# Fitting a nanobody to a DUF6455 protein

A phenylalanine sits on one of the helices of our target, a DUF6455 domain-containing protein from Roseobacteraceae. The site around it mixes hydrophobic, polar and charged side chains, and the binder facing it is a nanobody. Every structure and binding effect here comes from computation, not measurement.

Target sequence: MTDRTKTRRHAALLDGAARRAGVDLQEAAIAGALPFEGIGEAMQRCMACDDPDACARWQDSVCGVLPAGADGLPGFCRNRSLMAELGRQGG

Starting nanobody: QVQLQESGGGLVQAGGSLRLSCAASGSTISNNMAGWYRQAPGKQREFVAISLGERTRDAGSVKGRFTISRDNAKNTVYLQMNSLEPEDTAVYYCNVLEYYLGYWGQGTQVTVSA

Modelled complex:
């Protein structure tokens, strides 16, 4: 898998997980809730994930925003703490 | 992958103005978050301004003096710098997120003399 293909896949997975937790990462950054560098850090954590296929299958099984917010994200997600923080700040 | 080239830096007297340009190639950046950062010798890189679409946010240290803007037809991001002070002397870097990864240009030197 090329670096570009891996990057595109993980960006889609990161965005999908964030949206299900009720978070829009770019909106958080432009609003000042997330440093610009924090998006890159979140992406690096996602790219270090051991099982992107499990994340993709989980996302296929979930529609819309999780009732539990970030607490409903899979336990393997390395960005659960970030999404919880941003979800509390945004409501 | 996106490639970025900054230009427009140079030597200017205090109170003067410069406009920096960041031309992107290899990818269209109209929907990507883009920003400007600066780094003075011996200091850490400092946030200056970011934009997403038509929305922008500036650092407090440059508030009211610098304006980020875009020309999507030219795939270019600008930084208009007014009322320059010697403390603004730094290498200015353009940054664009593509798939949430940051891509940086090589930088352009801005030097503001008293």
């Amino acid at each position: 898998m090329t670096d570009r293909t891996k990057t595109r896949r993980h960006a889609a997975l990161l965005d999908g997980a964030a949206r299900r937790a009720g978070v829009d990462l770019q909106e958080a950054a432009i609003a000042g809730a997330l440093p610009f560098e924090g998006i890159g850090e979140a992406m690096q954590r996602c790219m270090a994930c051991d099982d992107p296929d499990a994340c993709a299958r989980w996302q296929d099984s979930v529609c819309g925003v999780l009732p539990a917010g970030a607490d409903g994200l899979p336990g393997f997600c390395r960005n659960r703490s970030l999404m919880a923080e941003l979800g509390r700040q945004g409501g | 992958q996106v490639q970025l080239q900054e230009s427009g830096g140079g030597l200017v007297q205090a109170g003067g103005s410069l406009r920096l340009s960041c031309a992107a190639s290899g990818s269209t950046i109209s929907n990507n978050m883009a920003g400007w950062y600066r780094q003075a010798p011996g200091k850490q890189r400092e946030f200056v301004a970011i934009s997403l679409g038509e929305r922008t946010r500036d650092a407090g240290s440059v508030k009211g003096r610098f304006t980020i803007s875009r020309d999507n037809a030219k795939n270019t991001v600008y930084l208009q710098m007014n009322s320059l002070e010697p403390e603004d002397t730094a290498v200015y870097y353009c940054n664009v997120l593509e798939y949430y990864l940051g891509y940086w240009g090589q930088g352009t030197q801005v030097t503001v003399s008293a």

Numbering runs sequentially along each chain, without an antibody scheme. In the starting model, the nanobody's Met33, Tyr37, Ile50, Asn95 and Leu97 gather around that phenylalanine, the target's Phe36. Each round edits the parent, meaning the best design so far, and is compared with it.

## The CDR2 side and its neighbors

Problem: Round 1 makes G53R in CDR2. What does a long, charged side chain do here?

Solution: Predicted affinity is about the same, and the parent stays. Neither glycine nor arginine keeps steady contact with the target, so the new charge apparently has no partner.

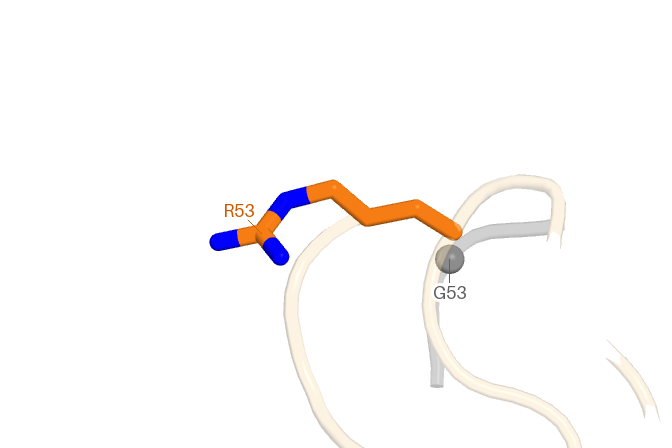
G53R has no target residue near enough to draw; close-ups show old side chains in gray, new ones in orange and target residues in blue. These views use one predicted model apiece and draw its polar contacts as dashes; only those that persist from model to model count as bonds in the text.

Problem: Round 2 combines L52A in CDR2 with L97P in CDR3. How does the pair fare?

Solution: It is predicted to impair binding and is dropped. The parent's Leu52 rests against the target's Gln26, and its Leu97 against Phe36 and Ile39. The variant cannot be placed reliably. Lost hydrophobic bulk or proline's backbone constraint could be responsible, but the edits cannot be separated.

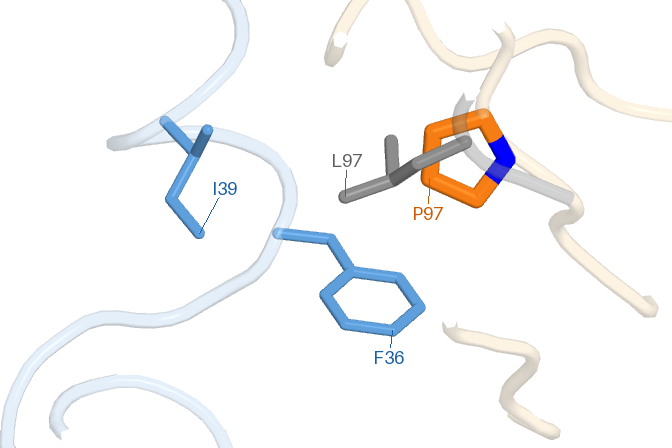
L97P with the target's Phe36 and Ile39.

Problem: What happens in round 3, with R55Y in CDR2 and Y100P in CDR3?

Solution: Predicted affinity is far lower, so both are discarded. The parent's Arg55 forms a salt bridge with the target's Glu27. Its Tyr100 lies against the target's Ala11, Gln26, Ile39 and Met43 and hydrogen-bonds to Asp15. The variant's pose is uncertain, and either substitution could account for the decline.

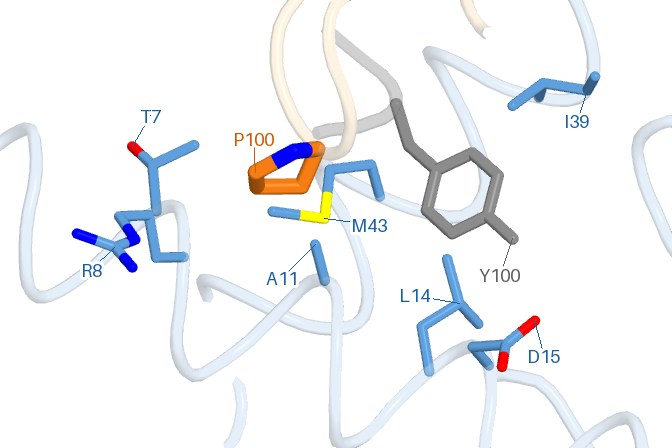
Y100P, laid onto the earlier design's pose, with target residues including Ala11, Asp15, Ile39 and Met43.

Problem: Round 4 pairs M33E in CDR1 with L52G in CDR2. What follows?

Solution: The calculation disfavors the pair, and the parent stands. The nanobody's Glu33 keeps methionine's contacts with the target's Gln26 and Phe36 but loses Ala29. Its Gly52 gives up Gln26 and only grazes Ile30. Despite small gains elsewhere, a charge beside an aromatic ring, the missing leucine, or both may be costly.

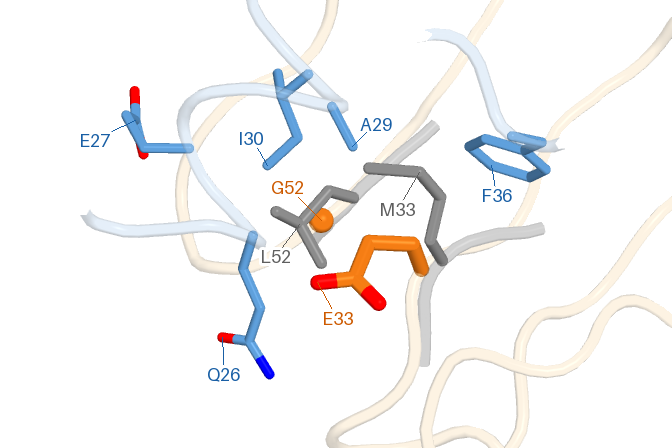
M33E and L52G with the target's Gln26, Glu27, Ala29, Ile30 and Phe36.

Problem: Round 5 makes R55W alone. How does tryptophan compare with this CDR2 arginine?

Solution: It is predicted to diminish binding and is not kept. Arginine pairs with the target's Glu27 while leaning on Ile30. Tryptophan offers hydrophobic surface but no charge, so the missing salt bridge is a plausible cause, though the variant has no dependable pose to confirm it.

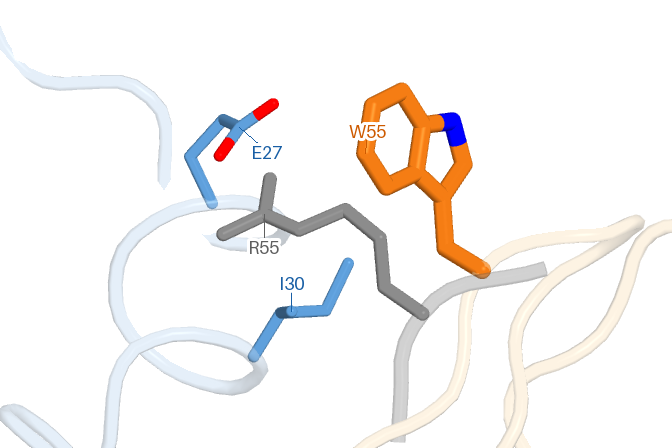
R55W with the target's Glu27 and Ile30.

## Around the target's Ile39

Problem: In round 6, Y100F removes a hydroxyl from CDR3. Does it matter?

Solution: The calculation sees little difference, and tyrosine stays. Phenylalanine loses the hydrogen bond to the target's Asp15 but keeps the packing, including Ala11, Ile39 and Met43, and adds Leu14. The ring seems to matter more than its hydroxyl.

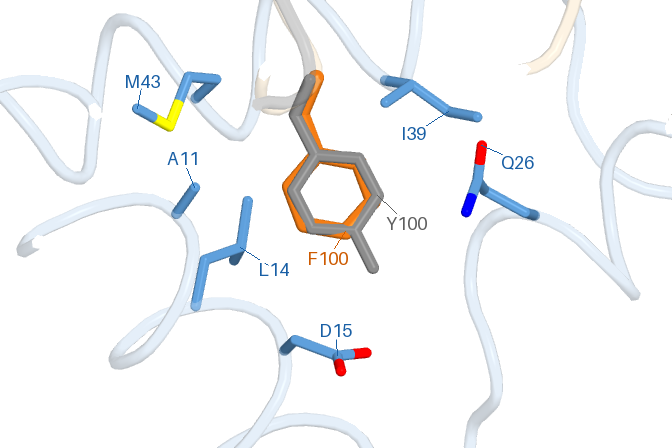
Y100F with the target's Ala11, Leu14, Asp15, Gln26, Ile39 and Met43.

Problem: Round 7 tries L97M in CDR3. What does a more flexible chain change?

Solution: Predicted binding is essentially unchanged, so leucine remains. Both residues touch the target's Phe36 and Ile39, suggesting that this nonpolar surface accepts either shape.

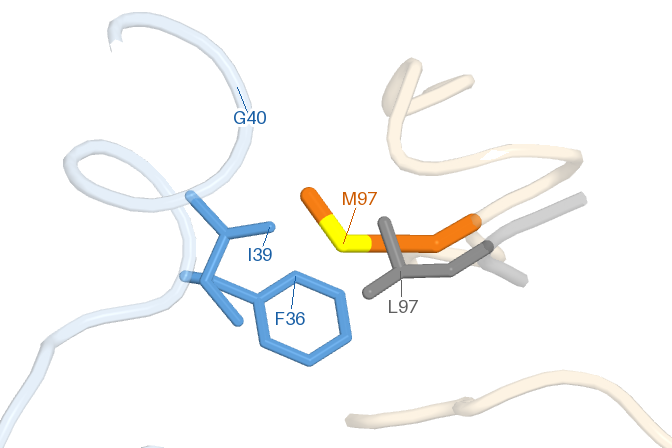
L97M with the target's Phe36, Ile39 and Gly40.

Problem: Round 8 makes the opposite swap in CDR1, M33L. What is the effect?

Solution: The edit is predicted to improve binding and enters the parent. Leucine keeps methionine's contacts with the target's Gln26 and Ala29 and lets go of Phe36. Backbone hydrogen bonds to Gln26 appear at the nanobody's Leu33 and Asn31. The shorter, branched side chain may let CDR1 settle more closely.

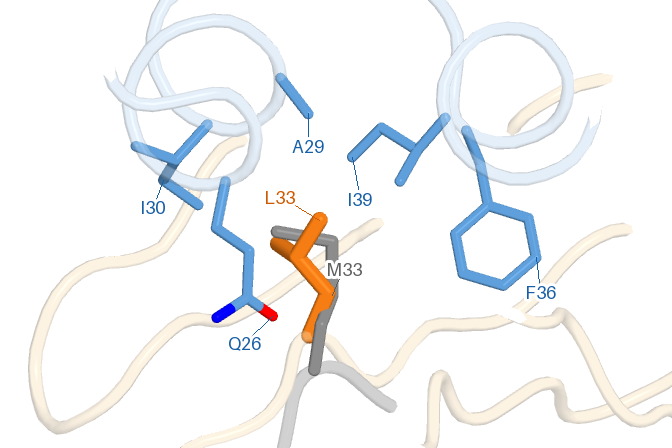
M33L with the target's Gln26, Ala29, Ile30, Phe36 and Ile39.

## CDR2 and the target's Ile30

Problem: Round 9 keeps a positive charge in CDR2 with R57K. Are the two residues interchangeable?

Solution: Predicted affinity is lower with lysine, so arginine stays. Arginine hydrogen-bonds to the backbone of the target's Ala29 and Ile30, whereas lysine merely lies against Ile30 and Gly32. Arginine's broad guanidinium group probably reaches those backbone oxygens in a way lysine's amine cannot.

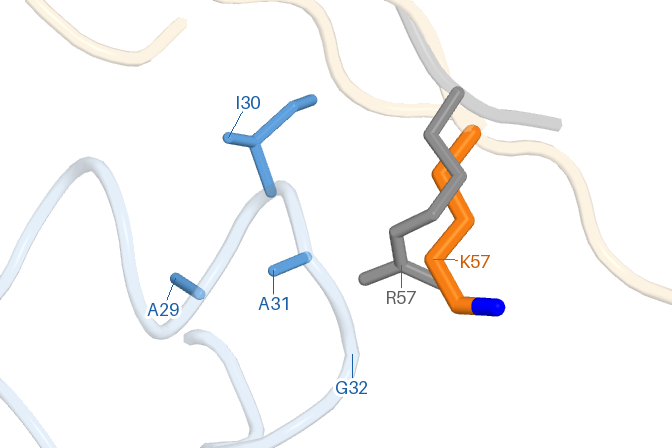
R57K with the target's Ala29, Ile30, Ala31 and Gly32.

Problem: What comes of S51Y, which enlarges a CDR2 residue in round 10?

Solution: Tyrosine is disfavored by the calculation and set aside. Serine just brushes the target's Ile30, and tyrosine finds no lasting contact. The backbone bonds from the nanobody's Asn31 and Leu33 to the target's Gln26 disappear, although its Tyr100 gains a bond there. The bulk may disturb CDR1 indirectly.

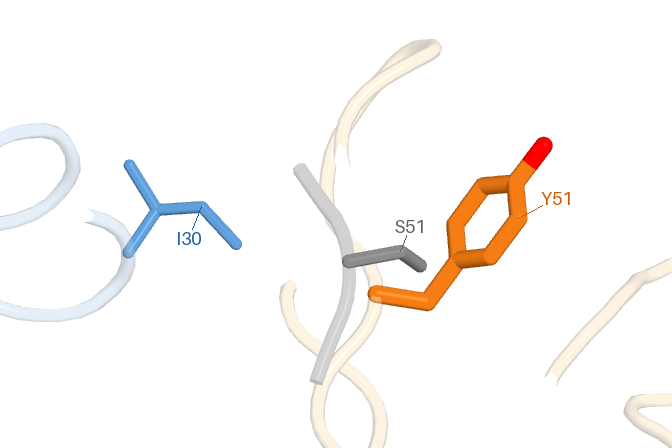
S51Y with the target's Ile30.

Problem: Round 11 introduces I50F in CDR2. How does a ring do here?

Solution: Predicted affinity holds roughly level, and the parent is retained. The side chain trades the target's Ile30 for Phe36. Other packing on Phe36 grows, but the nanobody's Arg57 loses its bond to the Ile30 backbone, and its Arg45 loses a salt bridge to the target's Glu37. Gains and losses seem to cancel.

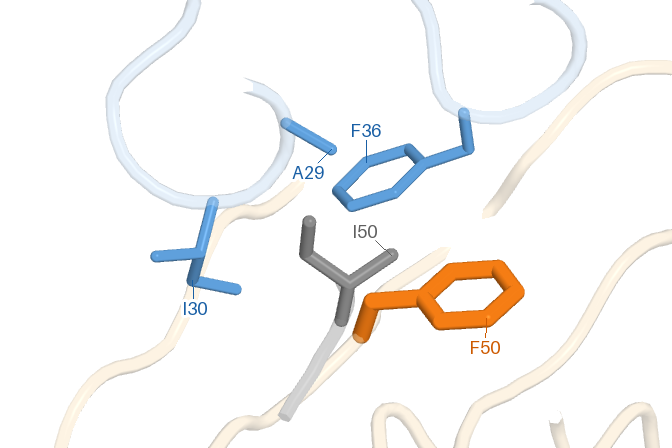
I50F with the target's Ala29, Ile30 and Phe36.

## CDR1, CDR3 and the surface around Phe36

Problem: Round 12 adds a charge to CDR1 with N32K. How does the prediction respond?

Solution: The edit is predicted to boost binding and is carried forward. Asparagine and lysine both only skim the target's Gln26, and the nanobody's Asn31 and Leu33 actually lose contacts. The contacts do not explain this gain.

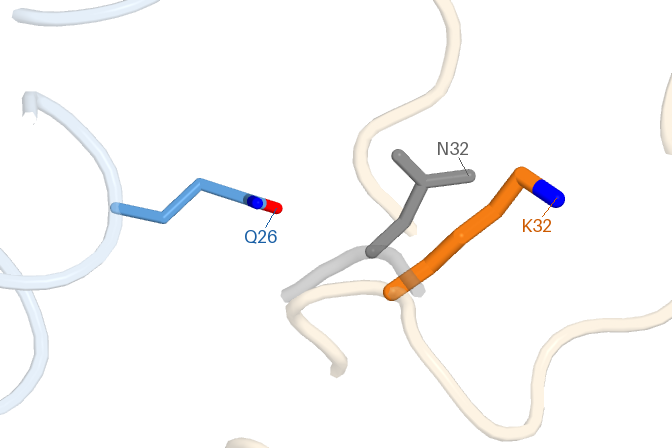
N32K with the target's Gln26.

Problem: Round 13 tries Y100L. What happens with an aliphatic residue at this CDR3 position?

Solution: Predicted affinity falls, and tyrosine is kept. Leucine still touches the target's Ala11, Leu14 and Ile39, but loses Asp15, Leu25 and Met43. Since phenylalanine is tolerated without a hydrogen bond, the likelier problem is that leucine fills too little space.

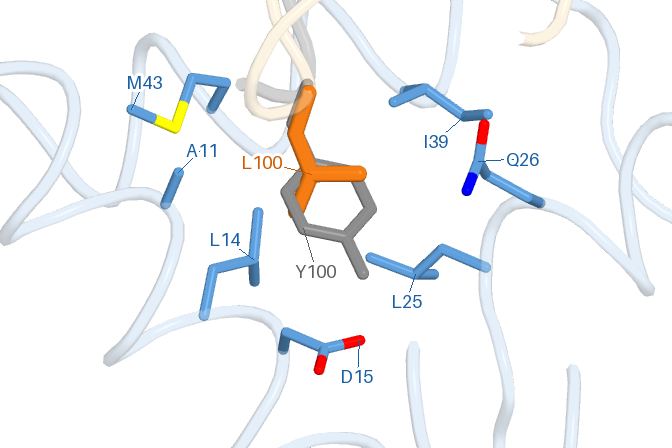
Y100L with target residues including Ala11, Leu14, Asp15, Leu25, Ile39 and Met43.

Problem: Round 14 joins R57D in CDR2 to G102M in CDR3. What is the net result?

Solution: Together they are predicted to impair binding, and neither is adopted. The nanobody's Met102 reaches the target's Phe36 and Glu37, where glycine hardly made contact. Its Asp57, however, loses arginine's bonds to the target's Ala29 and Ile30 backbone. Round 9 makes that loss the likelier cause, though neither edit is isolated.

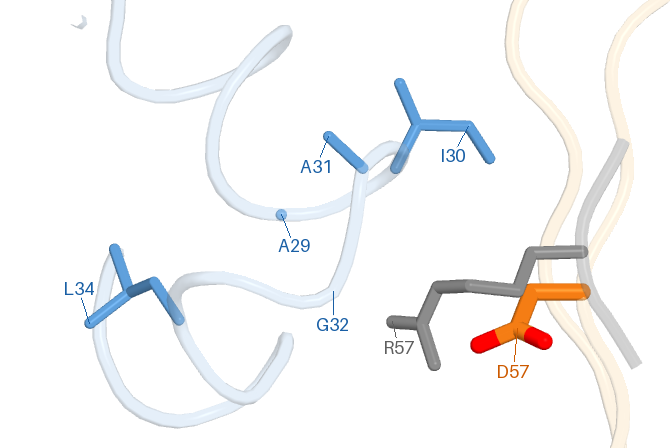
R57D with the target's Ala29, Ile30, Ala31, Gly32 and Leu34.

Problem: Round 15 makes G102I in CDR3. How does it compare with the parent?

Solution: The calculation favors isoleucine, which joins the parent. Glycine scarcely meets the target's Phe36, while isoleucine covers Phe36, Glu37 and Gly40, apparently filling unused space. The nanobody's framework Tyr37 also gains a hydrogen bond to the target's Glu37, and its Leu33 adds packing on Gln26 and Ile30.

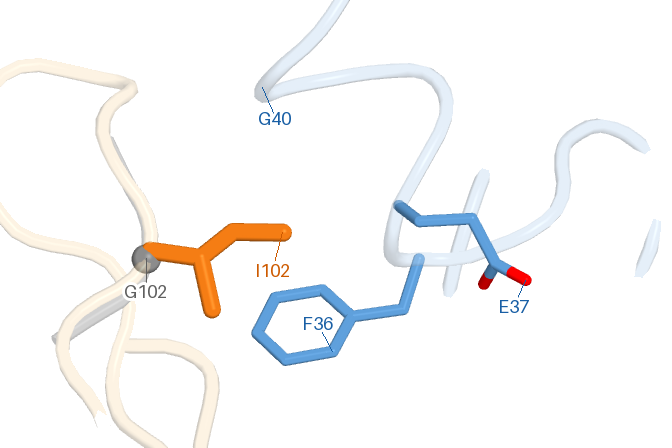
G102I with the target's Phe36, Glu37 and Gly40.

Problem: Round 16 combines I50L in CDR2 and Y99Q in CDR3. How do they fare together?

Solution: Predicted affinity is higher, and both are carried forward. The nanobody's Leu50 meets the target's Ala29, Ile30 and Phe36, just as isoleucine does in the parent. Its Gln99 keeps the target's Thr7 and Ala11 but loses tyrosine's packing and hydrogen bond with Arg8. The backbone bond from the nanobody's Asn31 to the target's Gln26 returns. These contacts offer no clear explanation, and neither edit can take the credit alone.

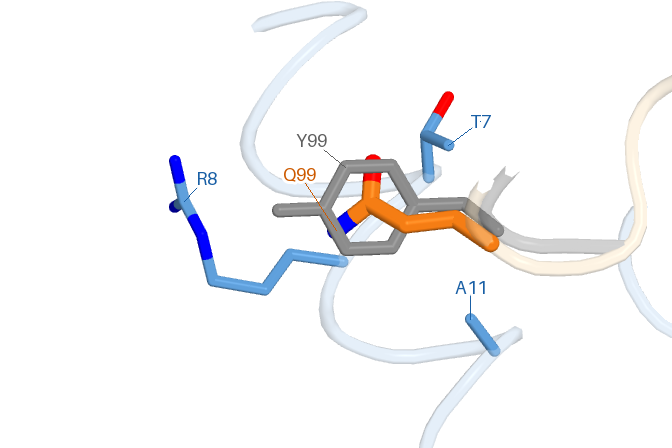
Y99Q with the target's Thr7, Arg8 and Ala11.

Problem: Round 17 makes I102Y in CDR3. What does a larger, aromatic side chain do?

Solution: It is predicted to diminish binding sharply, so isoleucine stays. Tyrosine keeps the contacts with the target's Phe36, Glu37 and Gly40 and even hydrogen-bonds to their backbone. But the nanobody's Leu50 loses the target's Ala29 and Ile30, and its Asn31 loses the bond to Gln26. The ring may fit locally by pushing the rest of the binder out of position.

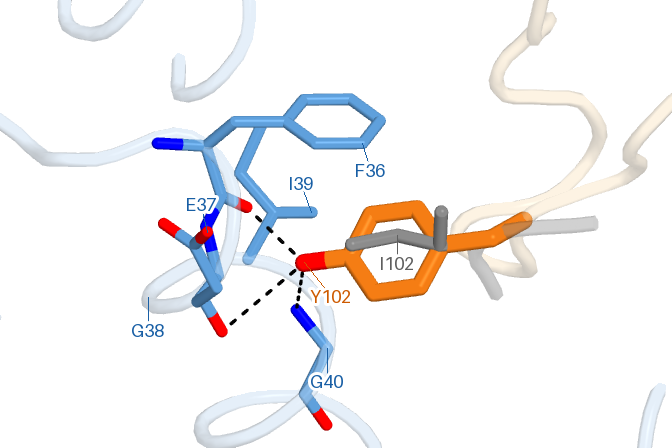
I102Y with the target's Phe36, Glu37, Gly38, Ile39 and Gly40.

Problem: What does K32Y do to CDR1 in round 18?

Solution: The calculation strongly disfavors it, and lysine remains. Both side chains make only glancing contact with the target's Gln26. Elsewhere, the nanobody's Asn31, Leu50 and Gln99 lose their hold on the target's Gln26, Ile30 and Thr7, respectively. That hints at a wider shift, but local contacts do not explain the size of the drop.

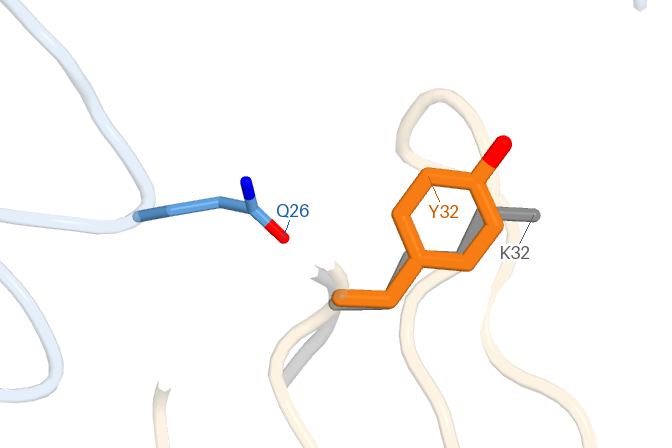
K32Y with the target's Gln26.

Problem: Round 19 puts an acid in CDR1 with L33D. What is the outcome?

Solution: Predicted affinity is lower, and leucine is retained. Aspartate keeps the backbone bond to the target's Gln26 and still touches Gln26 and Phe36, but loses Ile30. A short, charged group probably suits these largely nonpolar surroundings poorly, consistent with the glutamate variant in round 4.

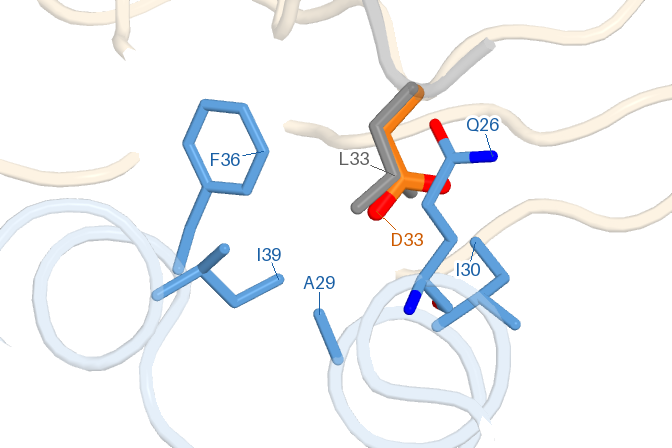
L33D with the target's Gln26, Ala29, Ile30, Phe36 and Ile39.

## The whole interface

The best design comes from round 16 and carries N32K, M33L, I50L, Y99Q and G102I. Its predicted binding is far better than the starting nanobody's, and its interface is modelled with confidence.

Final nanobody: QVQLQESGGGLVQAGGSLRLSCAASGSTISNKLAGWYRQAPGKQREFVALSLGERTRDAGSVKGRFTISRDNAKNTVYLQMNSLEPEDTAVYYCNVLEQYLIYWGQGTQVTVSA

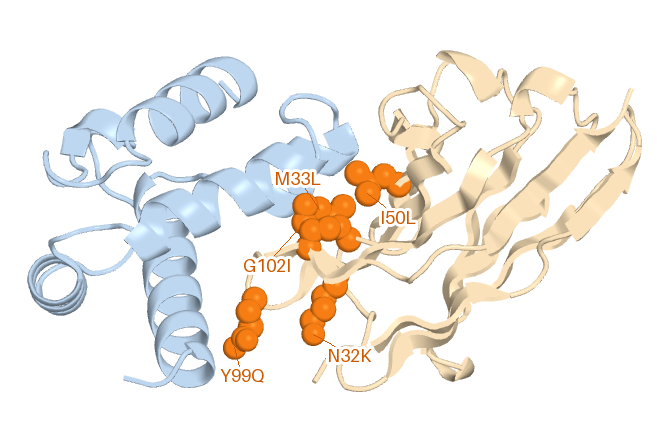
The final complex, with the target in pale blue, the binder in pale orange and side chains that differ from the start as orange spheres.

The predictions favor medium-sized hydrophobic side chains around the target's Phe36, Ile30 and Ile39. The nanobody supplies leucines at 33, 50 and 97 and isoleucine at 102, with methionine tolerated at 97. Position 100 does best with an aromatic ring, tyrosine or phenylalanine, spanning the target's Ala11, Leu14, Ile39 and Met43.

For polar contacts, the calculations favor arginine at the nanobody's position 55, facing the target's Glu27, and at 57, reaching the backbone around Ala29. The best model also bonds the CDR1 backbone to the target's Gln26. Lysine is preferred at the nanobody's position 32 for unclear reasons, and glutamine at 99 is supported only alongside I50L.

On the nanobody, the predictions argue against an acid at 33, leucine at 100, replacing either interface arginine in CDR2, and tyrosine at 32, 51 or 102. Variants that shrink Leu52 or put proline in CDR3 are also disfavored, though those edits appear only in pairs. Overall, the calculations favor filling space near the target's Phe36 while preserving the contacts around it.